# Side-chain swaps in a nanobody against a Vibrio vulnificus LprI-like protein

An asparagine lay in the middle of this helical binding site, with acidic residues to one side and a patch of leucines and phenylalanine to the other. The target was the lysozyme inhibitor LprI-like N-terminal domain-containing protein of Vibrio vulnificus. All structures and binding outcomes here were estimated by computation, and none was measured.

Target sequence, possibly one domain of the protein: MVNKILILLIIIYPRISYSIDNPDSPDYIANFTELSERYENEINNSKVNNVEILNAYNEYMLFLDEELNKSFLILKKKMTSENFLKLQQSQRQWILYRDMEFKLIESNWTRNNFGSSYRLSQFSYKSSVIKNRVIQLYYYANNY

Starting nanobody: EVQLVESGGGLVQAGGSLRLSCVASGITLSYGNVAWYRQPPGNERDWVATIYYERTKYADSVKGRFTVSRDNAKNTLYLQMNSLEPEDTATYYCWDLYEDIWGQGTLVTVSS

Computed backbone of the complex, before any changes:
């Protein structure tokens, strides 16, 4: 189990070896990850009714959307105008991807297919789509 | 070319209502991140509201009175302003965050 996780981390997160963070700027990834995990822990450890769980997911989705905007604006400040134009083009395509992925998630995970807990699966999968983009943009920002 | 055009401003009595529109061309506003700002006479622009994919966030000064909505078929963002007060007098702008563009603004004047 641990060896399989380490292999995945090497592919996805080459953290251990060789973070090349600028020591004079914020560690955007660490800050984001800490806050994101707090939201996820509140959702996962909730013992309260379904309304409170859905409210927690809504707050998490808002947090992720705000962090996506924040990470994008940080890169606007750090990039040249030419490279920022390319980031805008990339973001435009990511929005199209997100929209289609959300349609897939909504159509496949339904009450009929997955019972009364179907919305929890939808929120989990949707939040992952946004979270992954935020992480990618904060990786870029860490290297300036 | 990408453009945002605000409309629907005008003179209204305190307690009245207005609906502002922001029409986009050259981009699709569906699920984008667009915000409303306002600039009171002689002051800096203040944030009013942001529409995200599934949620809207409002400044405390307008919560409960203003509502943002979107009509994707018309590529239009709306700001419904109710219970207007003289302090709401400003030029209202929409801003697309990812395209980094502003509209020209629409003036709202709320008289006592």
């Amino acid at each position: 189990m641990v060896n399989k996780i380490l292999i995945l981390l090497i592919i996805i997160y080459p953290r251990i070896s060789y973070s090349i963070d600028n020591p004079d700027s914020p560690d955007y990834i660490a800050n984001f990850t800490e806050l994101s995990e707090r939201y996820e822990n509140e959702i996962n450890n909730s013992k309260v009714n379904n309304v409170e769980i859905l409210n927690a997911y809504n707050e998490y989705m808002l947090f992720l959307d705000e962090e996506l905007n924040k990470s994008f604006l940080i890169l606007k400040k750090k990039m040249t105008s030419e490279n920022f134009l390319k980031l805008q083009q990339s973001q435009r395509q990511w929005i199209l991807y997100r929209d289609m992925e959300f349609k897939l998630i909504e159509s496949n995970w339904t009450r009929n297919n997955f019972g009364s807990s179907y919305r929890l699966s939808q929120f989990s999968y949707k939040s992952s789509v946004i979270k992954n983009r935020v992480i990618q943009l904060y990786y870029y920002a860490n290297n300036y | 070319e990408v453009q945002l055009v605000e409309s629907g401003g005008g003179l209204v009595q305190a307690g009245g209502s207005l609906r502002l529109s922001c029409v986009a061309s050259g981009i699709t506003l569906s699920y984008g991140n667009v915000a409303w700002y306002r600039q009171p006479p002689g002051n800096e622009r203040d944030w009013v509201a942001t529409i995200y994919y599934e949620r809207t966030k409002y400044a405390d000064s307008v919560k409960g009175r203003f509502t943002v909505s979107r009509d994707n078929a018309k590529n239009t963002l709306y700001l419904q302003m109710n219970s207007l007060e003289p302090e709401d007098t400003a030029t209202y702008y929409c801003w697309d965050l990812y395209e980094d563009i502003w509209g020209q603004g629409t003036l709202v004047t709320v008289s006592s």

The central asparagine was target N69. Numbering is sequential along each chain and follows no antibody scheme. Every swap was made in the binder, and each candidate was compared with the working design, the best up to that point.

## Y31N/R55L

Binder Y31, in CDR1, lay against target D99 and made a backbone hydrogen bond to R98. R55, in CDR2, formed a salt bridge with target E59 and touched L62.

The pair was predicted to be advantageous and became the working design. N31 kept the backbone bond, while L55 gave up the salt bridge and rested on target N58 and L62. Leucine may have suited that partly nonpolar surface, though neither swap was tested alone.

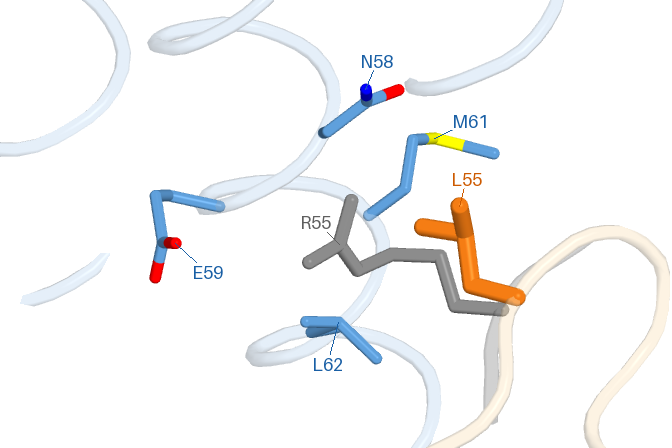
R55L near target N58, E59 and L62, with the old side chain gray, the new one orange and target residues blue. The close-ups each come from a single predicted structure, whose polar contacts are dashed; only those that persist from model to model count as bonds in the text.

## Y52F/L97E

Binder Y52, in CDR2, lay across target L62, D65 and E66. L97, in CDR3, touched target N69, F72 and L73.

The predicted effect was strongly negative, and no reliable complex emerged. A charge against F72 and L73 was a plausible cause, but the lost tyrosine hydroxyl could also have mattered.

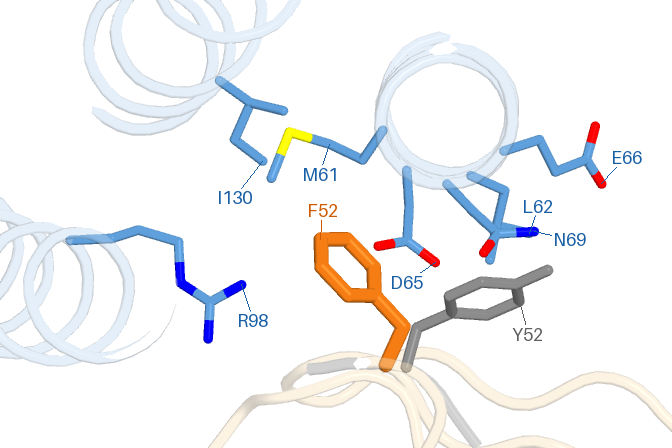
Y52F near target L62, D65 and E66.

## Y52E/E54L

The binder's Y52 ring covered target L62, D65 and E66. Nearby E54 formed a salt bridge with target K126 but also sat close to the like-charged E106.

By the model, this candidate was far less likely to bind, and its position was uncertain. Glutamate at 52 would have faced two acids, so repulsion probably contributed.

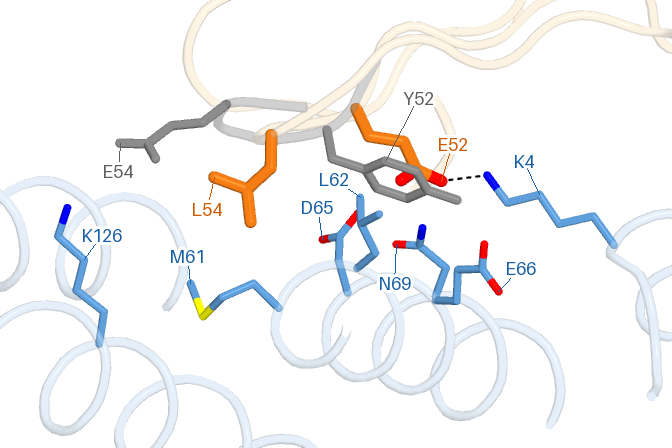
Y52E/E54L near target D65, E66 and K126.

## Y52F/D100S

These swaps removed the hydroxyl of binder Y52, near target D65 and E66, and the charge of CDR3's D100, which paired with target K76.

The predicted effect was negative. F52 kept D65 but traded L62 and E66 for target M61 and I130, and S100 only hydrogen-bonded to K76. Binder E54 also lost its bridge to K126. Weaker charge pairing may have explained the decline.

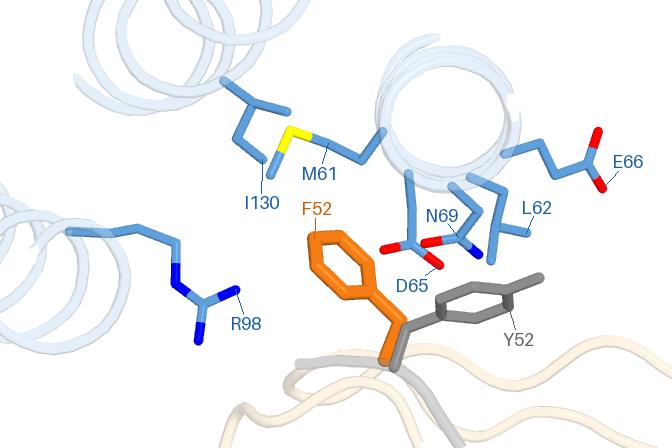
Y52F near target M61, L62, D65 and I130.

## Y53I/D100R

Binder Y53, in CDR2, rested against target R98 and F102, while D100 held the salt bridge to K76.

The combination was predicted to be severely damaging and could not be placed with confidence. Arginine would have put a positive charge beside K76, and isoleucine lacked a flat ring to lay against R98 and F102. Either could have been responsible.

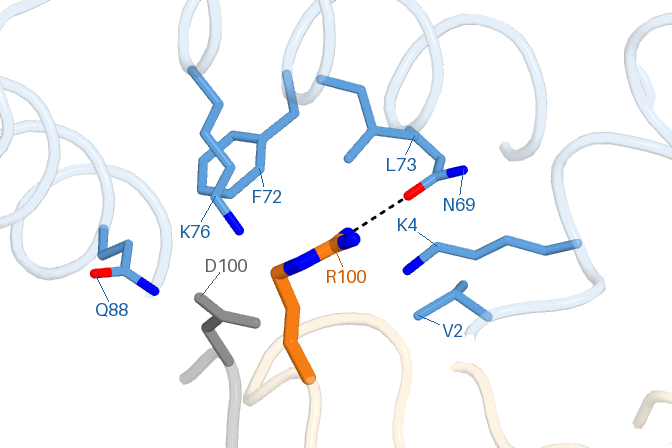
D100R near target L73 and K76.

## Y52F/E54R

Binder Y52 contacted target L62, D65 and E66, and E54 had both an opposite charge, K126, and a like charge, E106, within reach.

The swaps were predicted to be tolerated, with no clear gain, so the working design stayed. R54 formed a salt bridge with target E106, and F52 again shifted toward M61 and I130. Phenylalanine was thus acceptable in this company, although better charge pairing at 54 might have masked a cost.

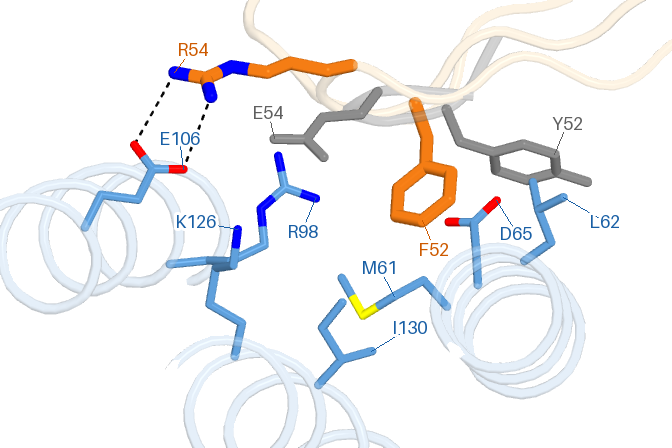
Y52F/E54R near target M61, D65, E106, K126 and I130.

## L97I

Binder L97 sat against target N69, F72 and L73.

Its isomer made the nanobody more likely to bind, by the model, and I97 was carried forward. It kept N69 and L73 but no longer touched F72, while neighboring binder Y98 gained close contact with N69. The differently branched side chain may have let the loop settle more comfortably.

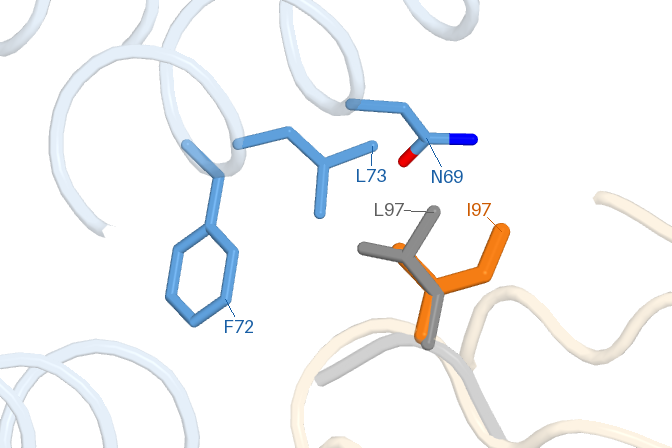
L97I near target N69, F72 and L73.

## Y98G

Binder Y98, in CDR3, nestled among target L68, N69, F72, Q91 and I95. It hydrogen-bonded to N69 and, through the backbone, to Q88.

Glycine was predicted to be highly damaging, and no dependable binding geometry remained. Removing the ring presumably emptied this pocket and loosened the loop.

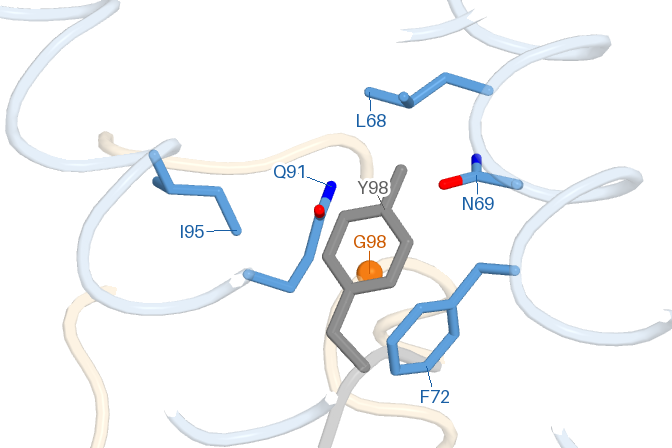
Y98G near target L68, N69, F72, Q91 and I95.

## Y52L/D100H

In the current working design, binder Y52 touched target L62 and D65. D100 touched target F84 and formed its salt bridge with K76.

The predicted effect was large and negative. L52 reached only D65, and H100 touched K76 without a salt bridge. The bridge from binder E54 to K126 also disappeared. Reduced surface coverage and lost charge pairing probably both counted.

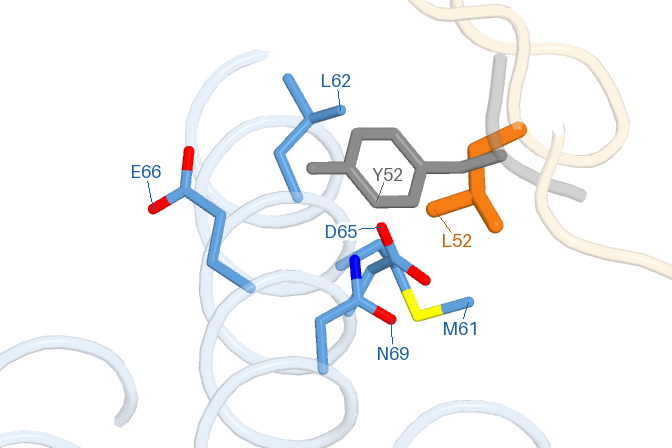
Y52L near target L62, D65 and E66.

## Y98Q/E99S

Binder Y98 filled the pocket by target F72. Beside it, E99 formed a salt bridge with target R92 and a backbone hydrogen bond to Q88.

Binding became much less likely, by the model. Q98 hydrogen-bonded to N69 and Q91 but lost F72, and S99 kept the backbone bond without the salt bridge. The polar contacts apparently could not make up for losing the ring and the charge together.

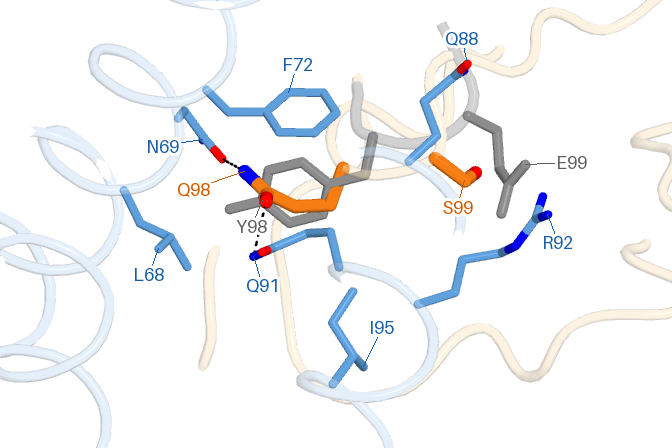
Y98Q/E99S near target N69, F72, Q91 and R92.

## S30T/N33E

In CDR1, binder S30 only grazed target I95, whereas N33 touched and hydrogen-bonded to N69.

This candidate was predicted to be damaging. T30 made no lasting contact. E33 kept the N69 bond and gained a salt bridge with target R98, but lay close to acidic D65, and binder I97 lost L73. Repulsion and disturbed packing may have outweighed the new bridge.

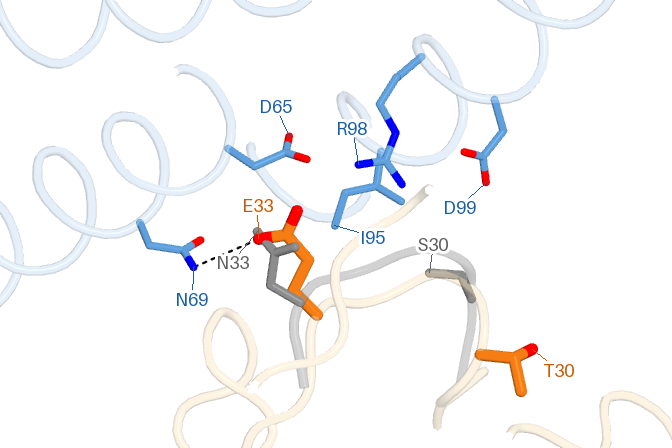
S30T/N33E near target D65, N69, I95 and R98.

## K57Y

Binder K57, in CDR2, formed a salt bridge with target E66.

Tyrosine here had a negative predicted effect. Y57 leaned on target L62, which binder Y52 no longer touched, and both N31 and Y53 lost their contacts with target R98. The ring seemed to displace its neighbors as well as forfeiting the charge pair.

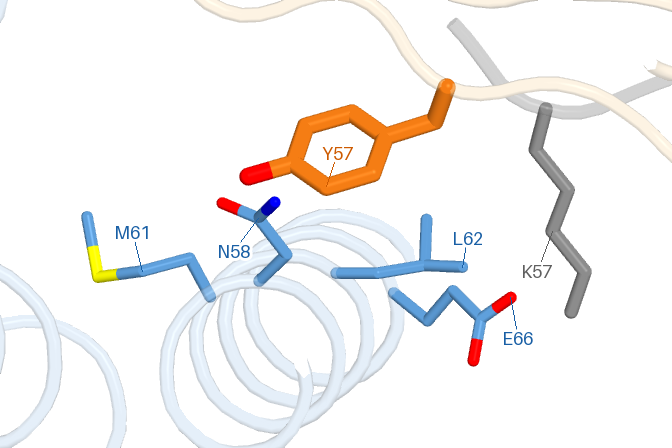
K57Y near target L62 and E66.

## S30K/Y98G

Binder S30 lay at the fringe, by target I95, while Y98 occupied the pocket between L68, F72 and I95.

By the model, the candidate was far less likely to bind, with no trustworthy placement. Y98G alone had done the same, so the lysine provided no evident rescue and could not be judged separately.

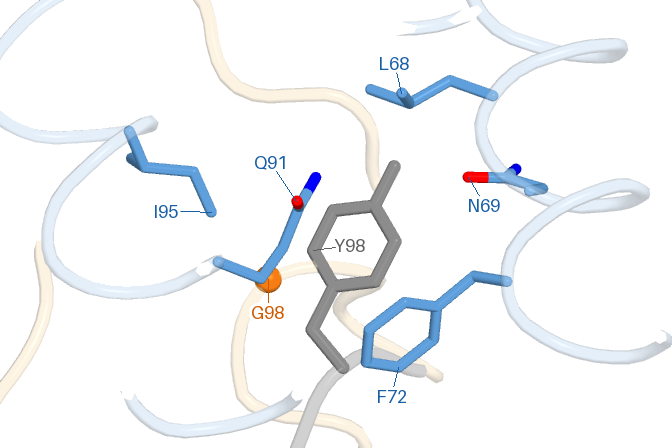
Y98G near target L68, F72 and I95.

## T50A/Y98K

Binder T50, in CDR2, just brushed target N69, against which Y98 both rested and hydrogen-bonded.

These swaps were predicted to be very damaging and left the binding arrangement unresolved. Lysine was the likelier cause, since it offered a flexible, charged chain to a largely nonpolar pocket.

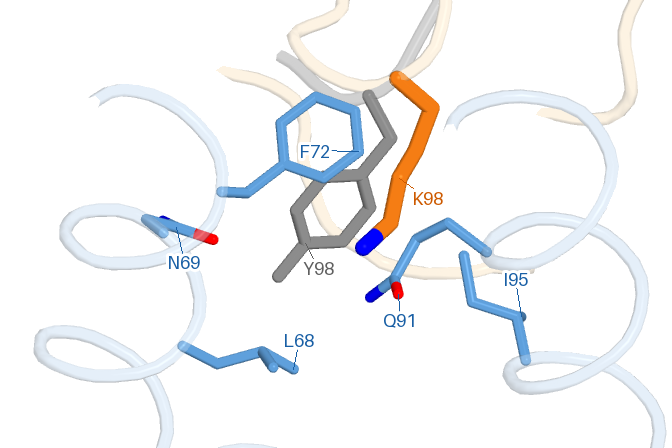
Y98K laid onto the earlier design's pose, near target L68, N69, F72 and I95.

## N33S/I97V

Binder N33 touched and hydrogen-bonded to target N69, and I97 contacted N69 and L73.

The predicted effect was positive, and both swaps entered the working design. S33 kept the hydrogen bond with less bulk, and V97 retained both contacts. Smaller side chains may have eased crowding around N69, but the contacts did not explain the gain or show which swap produced it.

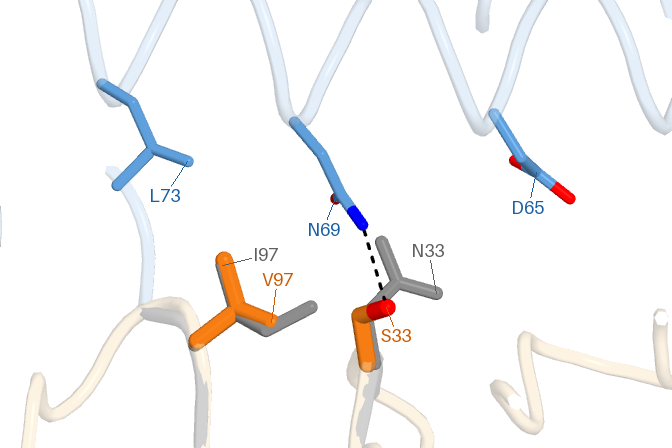
N33S/I97V near target D65, N69 and L73.

## S30N/L55S

Binder S30 made glancing contact with target I95, and L55 lay on target N58 and L62.

The pair was predicted to be tolerated but offered no clear advantage and was not kept. N30 found no steady partner, and S55 touched only L62. This suggested that leucine was not essential at 55, and that any earlier benefit there may have come from removing arginine.

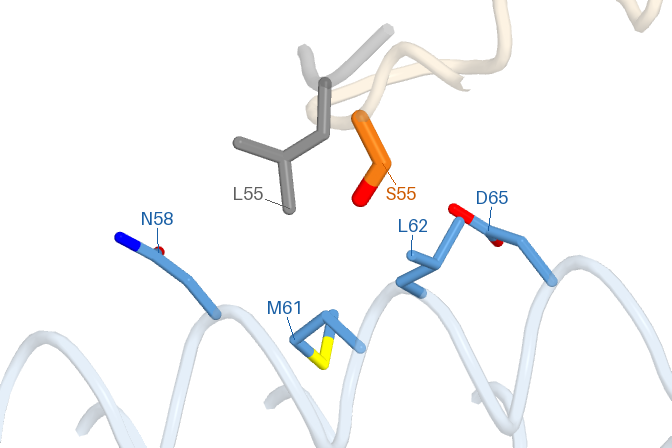
L55S near target N58 and L62.

## Y98H

Binder Y98 spanned the pocket from target L68 and F72 to I95, with its hydrogen bond to N69.

Histidine was predicted to be strongly damaging. H98 kept F72 and the N69 bond and added a hydrogen bond to Q91, but lost I95. Binder Y52 also lost target L62 and E66, and Y53 lost R98. The smaller, more polar ring probably filled the pocket less well and shifted the whole binder.

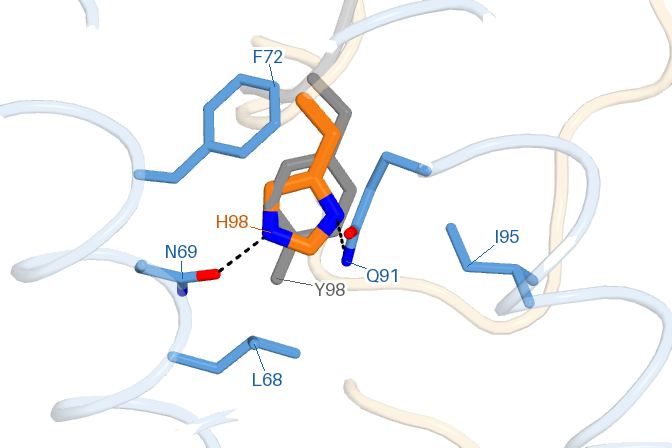
Y98H near target N69, F72, Q91 and I95.

## What the predictions favored

The best design carried Y31N/N33S/R55L/L97V. It had a confidently modelled interface and was far more likely to bind than the starting nanobody, by the model.

Final sequence: EVQLVESGGGLVQAGGSLRLSCVASGITLSNGSVAWYRQPPGNERDWVATIYYELTKYADSVKGRFTVSRDNAKNTLYLQMNSLEPEDTATYYCWDVYEDIWGQGTLVTVSS

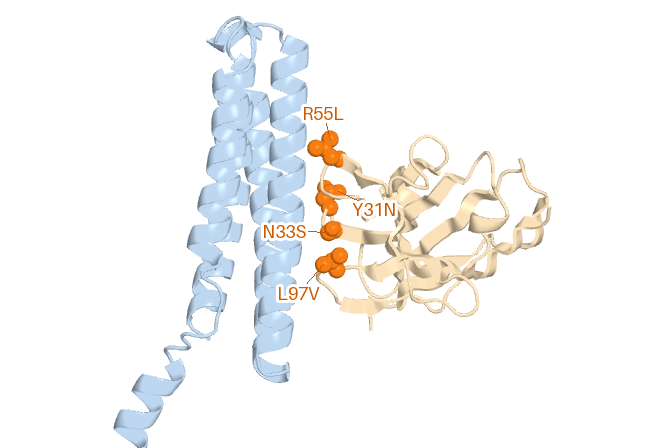
The whole final complex, with the target pale blue, the binder pale orange and side chains that differ from the start as orange spheres.

Above all, the predictions favored tyrosine at binder position 98, filling the pocket of target L68, F72, Q91 and I95 and hydrogen-bonding to N69. Every replacement tried did much worse, including two tested alone. Around target N69 they favored compact residues: a branched hydrophobic one at 97, facing L73, and a small neutral hydrogen-bonding one at 33. Aromatic rings at binder 52 and 53 covered target L62/D65 and R98/F102, though the evidence for them came only from paired swaps.

Complementary charges completed the favored interface, with binder K57 facing target E66, E99 facing R92 and D100 facing K76. Only the first was tested alone. Binder positions 54 and 55 appeared more permissive. The changes to avoid, by these predictions, were shrinking the ring at 98, breaking those salt bridges, and placing acids near target D65 and E66 or against the hydrophobic F72/L73 patch.